# Mutating a minibinder against a Bacteroidota DinB-like protein

Target, a DinB-like domain-containing protein from Bacteroidota: MDANTLLDQYYQQTEAMLDKAVKEWQNLPPQQLNVEPMPGSWSAAQCLAHLNAYGNYYLPAIEKAIQKAQAAGSQPSPEFNSSWLGAYFTQVMQPDSKTKMKSPANAIPPTFLNPAETLAQFIDQQERMLKLIEKARTVNLNQVRIPISIAQWIRLKLGDTFGFYTAHHRRHVLQAERALGKKLEIMLT

Starting minibinder, 63 residues: MTLEQFIQTSREVVDMFNDTFSGGNKATKKDRKIFKQLMKAIFKQYIRDNGDDDDDDDEFFFF

Co-folded model of the target and the binder:
């Protein structure tokens, strides 16, 4: 697949999630973000806190790996070739995936969180991701490897890391939207 | 998935696991569970692509 076309897709998806947070969620009363739609289901703020935990790991890991690759003279390849394992993780993370997943303990969101602070961190992380996607255009997406957070013995290509990271974010942004939509319907009745 | 792709993918996962957990660095129960789940997923994909379809009935422990 063309490497720049793939990065453009990740950029557009990340920008859409950033725009939603800035243009819609920042304008909501902060406590609305903390409403769980039903027992055992995450609030919108809990979805964002879960995503913030992933960003806390992957944003520095990606940045460090890109900086190291740039210093080593990495050159961009015109094509990205997803590994089977990278494509598998990306597919499992898609919003419409039927695979059941459990969150690792360090990514389970807290019961007590500041919704405005959580949203601000999420926004900052999306802005950082957009910058990292642009930096990634200068390195070989097939050769740069990132250890995954749940099993650091698994090292995925940078292009696949963007893939599953973005898919995972889309999944939980949609979950957050559903939590807000259900809360809004209850308030109107 | 071709036979060659199956062999290459399986070897890649085994090599990553063994490279990390050789010597004194011991895999946890979680690490072994993830390894088993990946090897099953690869095998099931190969069988699906080269025979009759099977349903995936295993839950993955994921990030």

The binder began as two helices and an acidic tail ending in four phenylalanines. Its helices covered a hydrophobic target surface running from Trp84, Leu85, Tyr88 and Phe89 to a loop bearing Trp153. Its tail reached target Lys100, Lys102, Tyr54 and Ile150. All structures and binding outcomes here were computed, not measured.

## 1. F17Y/I42E/F63Y

Binding of the F17Y/I42E/F63Y variant was predicted to be far weaker than that of the starting design, the initial reference. Binder Phe17 had rested against target Trp153, Ile42 against Trp84, and Phe63 against Tyr54, Phe89 and Ile150. The variant could not be placed reliably, so its contacts were unknown. Adding hydroxyls and a charge to these hydrophobic contacts may have made them costly to bury.

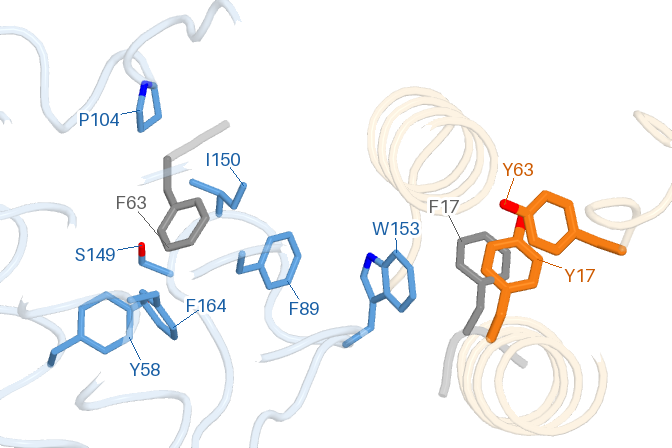
F63Y and F17Y laid onto the reference pose, with old side chains gray, new ones orange, and target residues, including Phe89, Ile150 and Trp153, blue. These views use one predicted model apiece and draw its polar contacts as dashes; the text counts only contacts that most of the models share.

## 2. F17E/F21N/A41V

In the F17E/F21N/A41V variant, predicted recognition of the target was much poorer. Binder Glu17 still met target Trp153 and Val41 still met Tyr88, but Asn21 lost its hold on Trp153. A new salt bridge from binder Asp19 to target Arg155 apparently could not offset the loss of aromatic rings around the tryptophan.

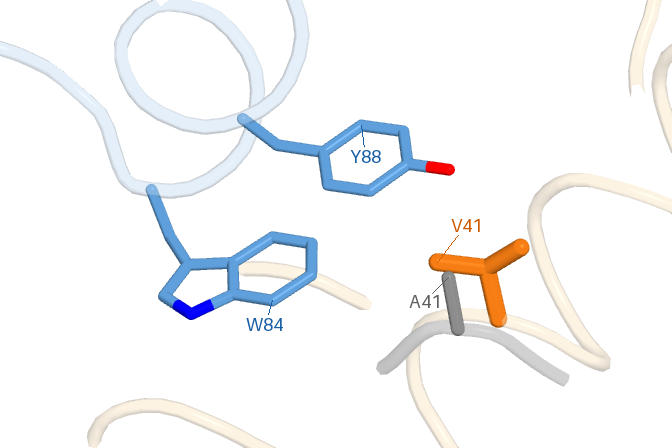
A41V beside target Trp84 and Tyr88.

## 3. F21R/F35L/F61W

F21R/F35L/F61W was predicted to weaken binding. Binder Leu35 preserved the contact with target Trp153, but Arg21 no longer reached that ring, and Trp61 gave up the contact with target Lys102. Either loss could have contributed.

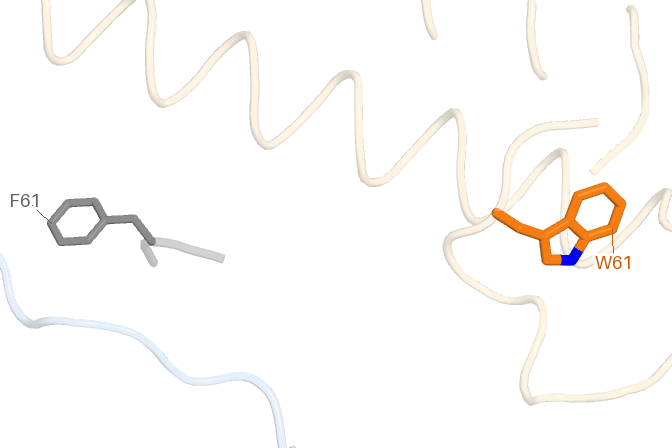
F61W, with the old binder laid onto the new pose and no target residue near enough to draw.

## 4. M16Q/Q45N/F63I

The computed effect of M16Q/Q45N/F63I on binding was strongly favorable. Binder Gln16 replaced methionine's packing on target Ile154 and Arg155 with a hydrogen bond to the Arg155 backbone. Binder residue 45 moved from target Trp84 to Tyr88 and hydrogen-bonded to Thr99.

Binder Ile63 kept target Phe89 and Ile150 and added Met93, Ile148 and Phe164, while its backbone bonding switched from target Tyr54 to Tyr58 and Ser149. A branched aliphatic chain may have fitted this pocket better than a flat ring, although no mutation was isolated. Binder Met1 also shifted from target Trp84 to Tyr88, with binder Glu4 and Gln5 settling against Trp84. This variant became the reference.

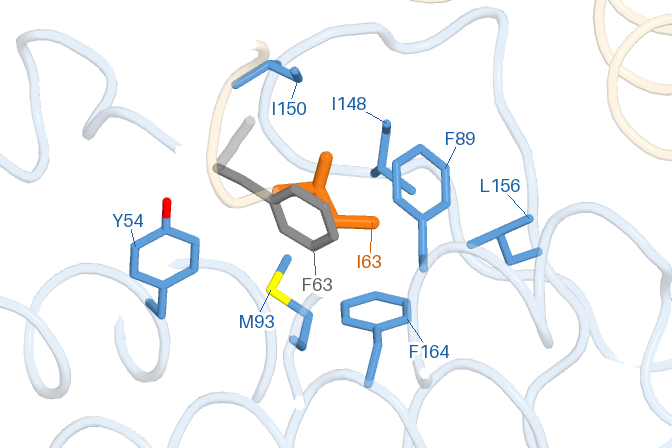
F63I among target Phe89, Met93, Ile148, Ile150 and Phe164.

## 5. D31P/I42V/F61Y

Incorporating D31P/I42V/F61Y sharply reduced predicted affinity. Binder Pro31 only grazed target Trp153, the shorter Val42 lost Tyr88, and Tyr61 kept target Lys102, Ser103 and Pro104 but lost Ile150. Proline, lacking a backbone amide hydrogen, may also have disturbed the second helix.

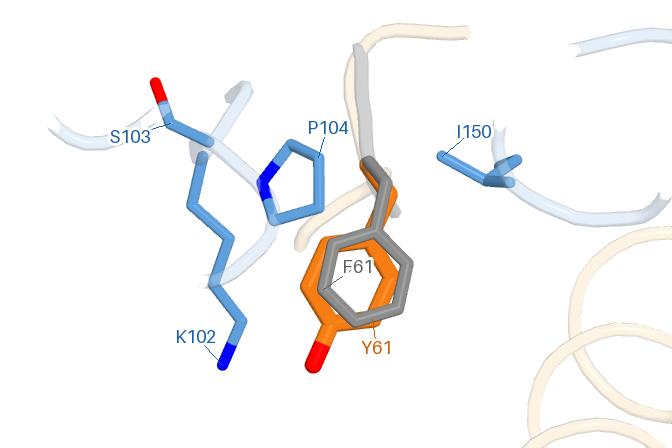
F61Y beside target Lys102, Ser103, Pro104 and Ile150.

## 6. E12L/A41Y/I42T

The E12L/A41Y/I42T variant was predicted to bind far more weakly than the reference. Binder Glu12 had hydrogen-bonded to target Ser83 and the backbone of Trp84 and Leu85, probably capping the exposed amides at the start of that helix. Leucine could not do this and merely brushed target Arg145. Binder Tyr41 gained a hydrogen bond to target Tyr88, while Thr42 lost contact with that ring.

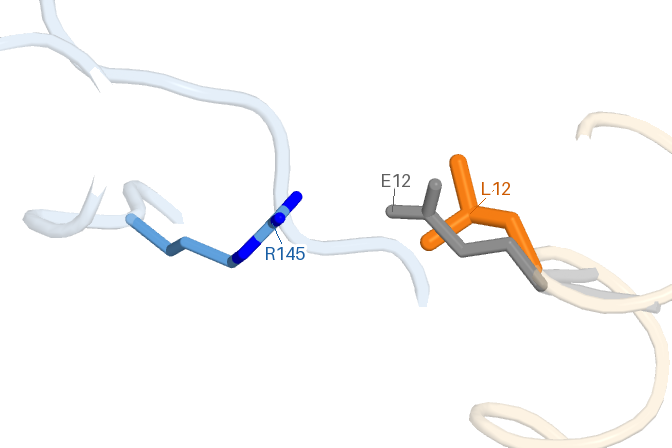
E12L near target Arg145, with the old binder laid onto the new pose.

## 7. I34F/F35M/F60L

In the I34F/F35M/F60L variant, predicted recognition was essentially unchanged. Binder Phe34 kept target Ala151 and added Ile150, and Met35 stayed against Trp153. Binder Leu60 traded target Phe89 and Ile150 for Met101, pairing its backbone with Lys100 as well as Lys102. These hydrophobic exchanges seemed tolerable together, but were not carried forward.

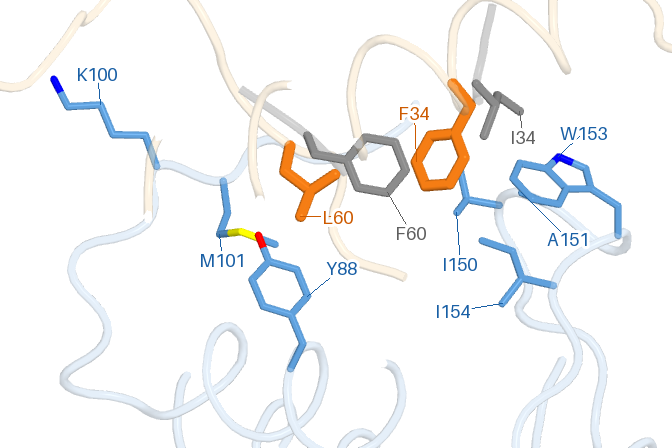
F60L and I34F with target Lys100, Met101, Ile150 and Ala151.

## 8. Q37M/N45E/I63V

Q37M/N45E/I63V was expected to weaken binding greatly. Binder residue 37 remained peripheral. Binder Glu45 lay against target Trp84 and Tyr88 without the Thr99 hydrogen bond, and Val63, one carbon smaller than isoleucine, no longer reached target Ile148. The missing bond and an underfilled pocket were both plausible causes.

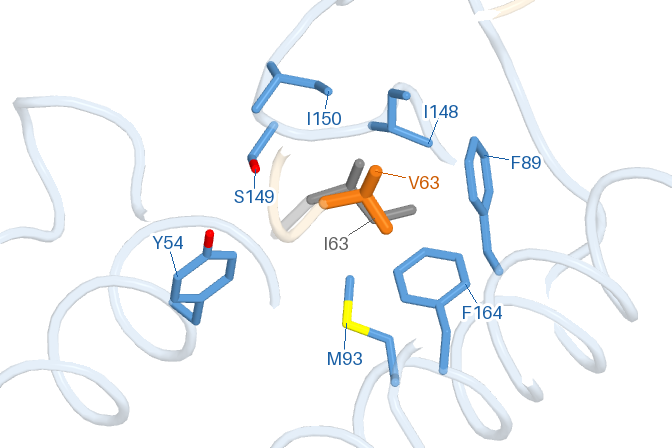
I63V among target Phe89, Met93, Ile148, Ile150 and Phe164.

## 9. Q8A/N45Q/R48N

The modelled effect of Q8A/N45Q/R48N on binding was strongly unfavorable. Binder Ala8 lost target Trp84, and Asn48 lost both the packing on Lys98 and the hydrogen bond to Thr99. Binder Gln45 bonded to Trp84 in place of Thr99. Releasing Thr99 from both positions may have loosened this end of the second helix.

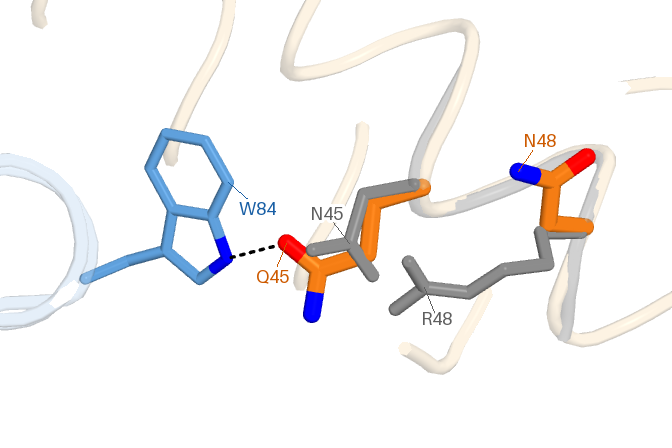
N45Q and R48N near target Trp84, with the old binder laid onto the new pose.

## 10. Q16E/I42M/F62N

Introducing Q16E/I42M/F62N greatly lowered predicted affinity. Binder Phe62 had lain among target Met93, Met101, Lys102, His168, Arg171 and His172, with its backbone bonded to target Tyr54 and Lys102. Asn62 touched only Ile150, and vacating that pocket was probably costly. Binder Glu16 exchanged the backbone hydrogen bond at target Arg155 for a salt bridge, while Met42 moved from Tyr88 to Trp84.

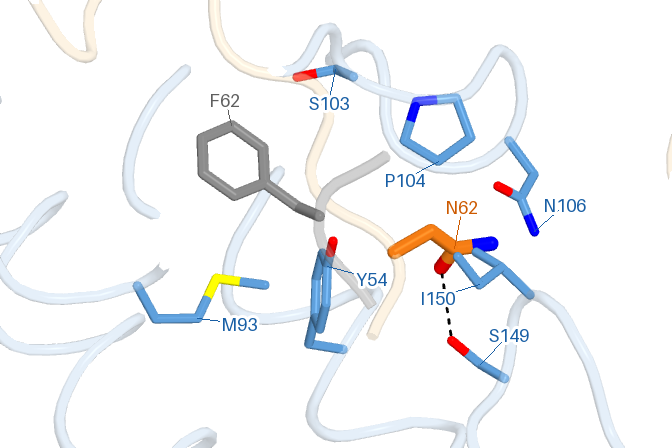
F62N with target Tyr54, Met93, Ser103, Pro104 and Ile150.

## 11. I47L/D58V/F62E

Binding of the I47L/D58V/F62E variant was predicted to be stronger than that of the reference. Binder Glu62 retained phenylalanine's backbone bonds and much of its packing. It added hydrogen bonds to target His50, His168 and His172 and a salt bridge to Arg171, suggesting that a carboxylate suited the polar groups lining this pocket.

Binder positions 47 and 58 made no lasting target contact before or after. F62E was therefore the likeliest contributor, though it was not tested alone. All three mutations passed into the new reference.

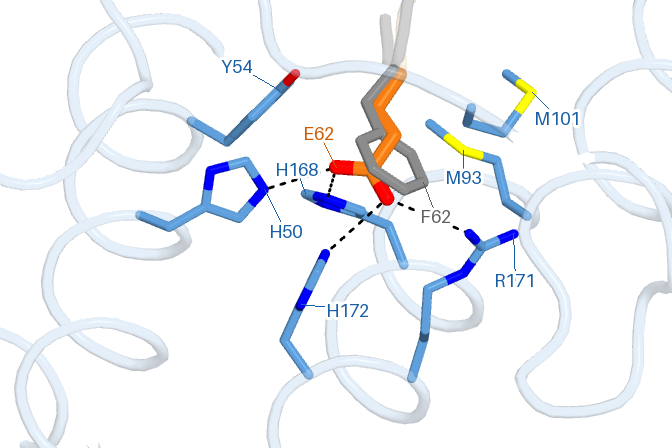
F62E among target His50, His168, Arg171 and His172.

## 12. Q5N/T9I/E12Y

In the Q5N/T9I/E12Y variant, modelled recognition was much poorer. Binder Asn5 lost target Trp84, while Ile9 kept Trp84 but lost Leu85 and Tyr88. Binder Tyr12 still touched target Leu85 and bonded to the Arg155 backbone, but the apparent helix cap was gone, a likely cost shared with variant 6.

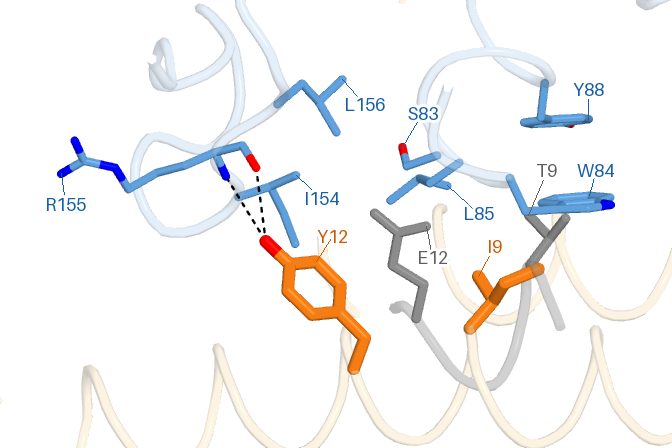
E12Y and T9I with target Ser83, Trp84, Leu85, Tyr88 and Arg155.

## 13. Q8K/Q16M/F60I

Q8K/Q16M/F60I was predicted to weaken binding severely. Binder Lys8 left target Trp84, and Met16 lay against Trp153, Ile154 and Arg155 without glutamine's hydrogen bond. Binder Ile60 stayed engaged, contacting target Phe89, Val92 and Met101 and pairing with the Lys100 and Lys102 backbone. The first-helix losses offered the simpler explanation, although position 60 also lost Ile150.

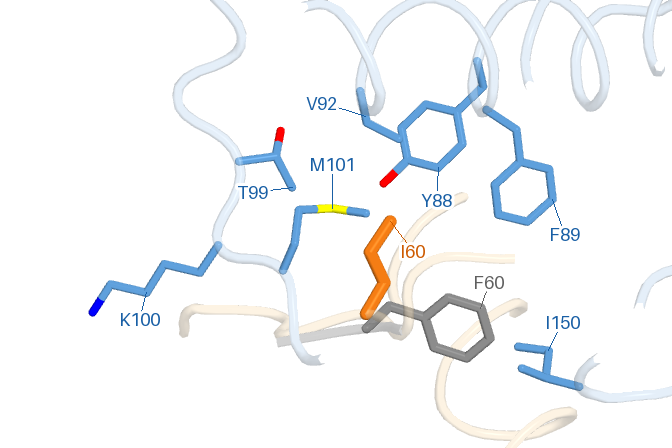
F60I beside target Phe89, Val92, Lys100 and Met101.

## 14. E12K/L38N/R48L

The predicted effect of E12K/L38N/R48L on binding was highly unfavorable. No reliable complex emerged, leaving only the old contacts to interpret. Binder Lys12 reversed the charge at the proposed helix cap, Asn38 put a polar group where leucine had met target Phe89, and Leu48 lacked the side-chain donors to bond to target Thr99.

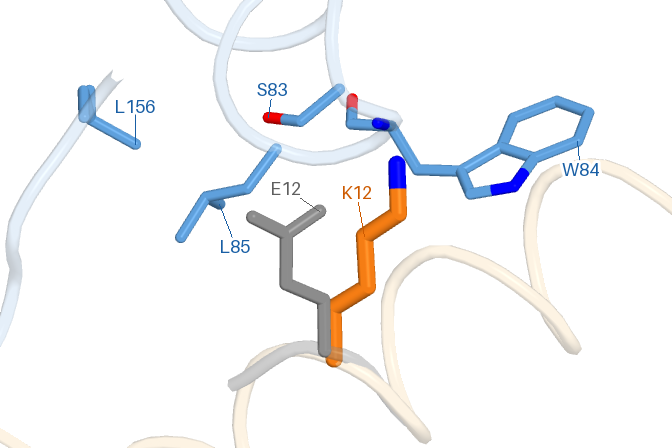
E12K laid onto the reference pose near target Ser83, Trp84 and Leu85.

## 15. F21L/N45Y/I63F

Incorporating F21L/N45Y/I63F cut computed affinity sharply. Binder Leu21 lost target Trp153, and Tyr45 replaced hydrogen bonds to Tyr88 and Thr99 with packing on Trp84 and Tyr88. Binder Phe63 kept its backbone bonds and gained target Val92 and Met101, but missed Phe164. The ring could evidently be accommodated, though perhaps less snugly than isoleucine.

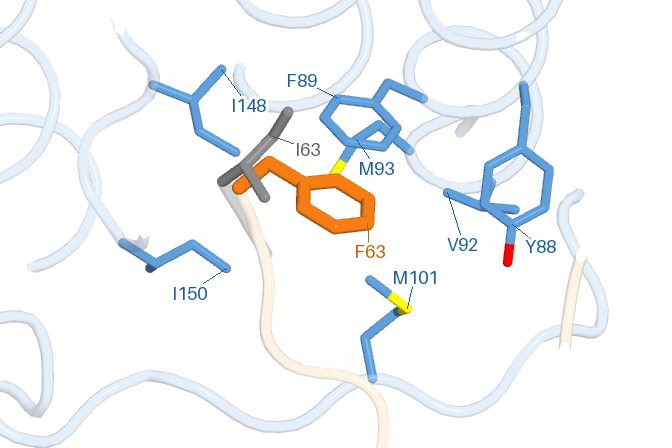
I63F among target Phe89, Val92, Met93, Met101 and Ile150.

## 16. E12F/D31R/I63W

The E12F/D31R/I63W variant was expected to bind far more weakly than the reference. Its placement was too uncertain for new contacts to explain the result. Binder Phe12 could not supply glutamate's hydrogen bonds, Arg31 reversed a charge beside target Trp153, and Trp63 may have been too bulky for its pocket.

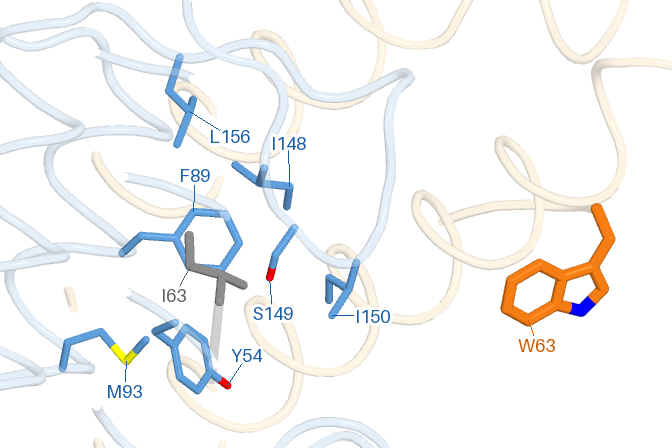
I63W laid onto the reference pose among target Phe89, Met93, Ile148 and Ile150.

## 17. N45H/F60L/E62F

In the N45H/F60L/E62F variant, predicted recognition was far poorer. Binder Phe62 left the target's histidines and Arg171 for Ser103 and Pro104. Binder His45 touched target Trp84 without bonding to Tyr88 or Thr99, and Leu60 lost the backbone pairing with Lys102. Because Leu60 had been tolerated in variant 7, the other two mutations were the stronger suspects.

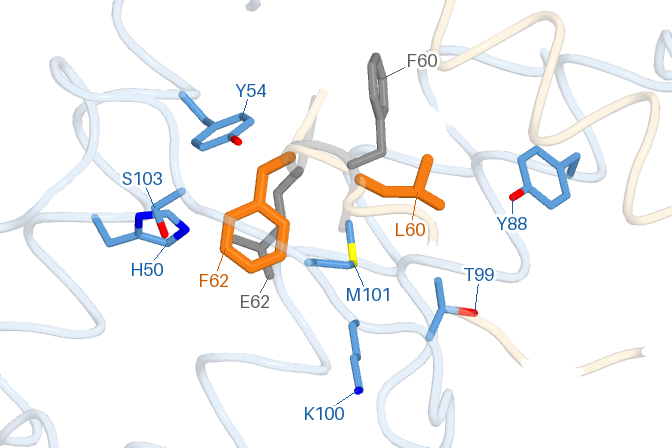
E62F and F60L with target His50, Tyr54, Lys100, Met101 and Ser103.

## 18. Q16M/F60I/F61L

Q16M/F60I/F61L was predicted to weaken binding greatly. Binder Met16 again lacked the hydrogen bond to target Arg155. Binder Ile60 maintained backbone pairing but lost target Phe89 and Ile150, and Leu61 lost Pro104. As in many weaker variants, binder Met1 returned from target Tyr88 to Trp84, suggesting a wider shift in how the helices sat.

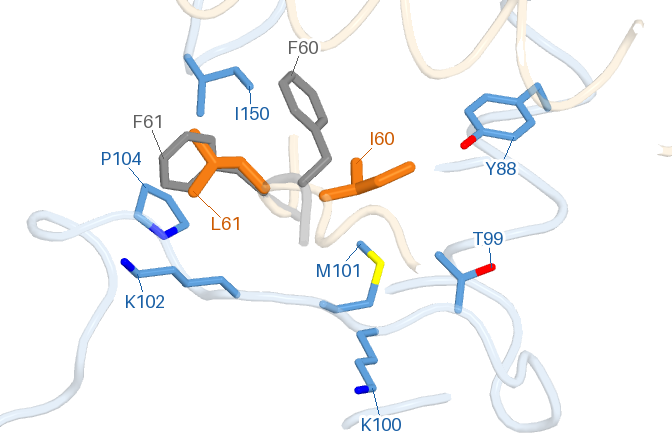
F60I and F61L with target Thr99, Lys100, Lys102, Pro104 and Ile150.

## Final design and target preferences

Variant 11 was the best overall, with predicted binding far stronger than at the start and a confidently modelled interface. It carried M16Q/Q45N/I47L/D58V/F62E/F63I.

Final sequence: MTLEQFIQTSREVVDQFNDTFSGGNKATKKDRKIFKQLMKAIFKNYLRDNGDDDDDDVEFFEI

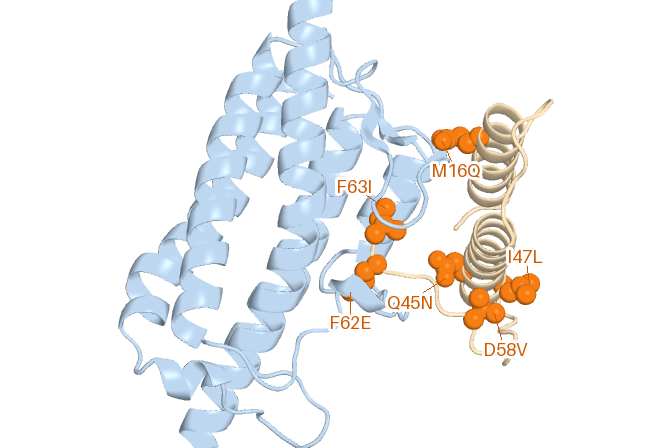
The final complex, with the target pale blue, the binder pale orange, and side chains that differ from the start as orange spheres.

Because mutations came in groups, the preferences of single positions remained inferences. In the binder's tail, the predictions favored glutamate at 62, facing target His50, His168, His172 and Arg171, and isoleucine at 63, filling the hydrophobic pocket around Phe89, Met93, Ile148, Ile150 and Phe164. Binder Phe60 and Phe61 added packing, while the backbone at 60 and 62 paired with target Lys102.

Along the binder's helices, the predictions favored well-placed hydrogen bonds: Glu12 to target Ser83 and the adjoining backbone, Gln16 to the Arg155 backbone, and Asn45 and Arg48 to Thr99. They also favored binder Phe17, Phe21 and a hydrophobic residue at 35 around target Trp153, with binder Gln8 against Trp84 and Ile42 against Tyr88.

The changes to avoid, by the same predictions, were replacing those hydrogen-bonding side chains, removing the rings at 17 and 21, giving up the carboxylate at 62, and making residue 63 either smaller or aromatic.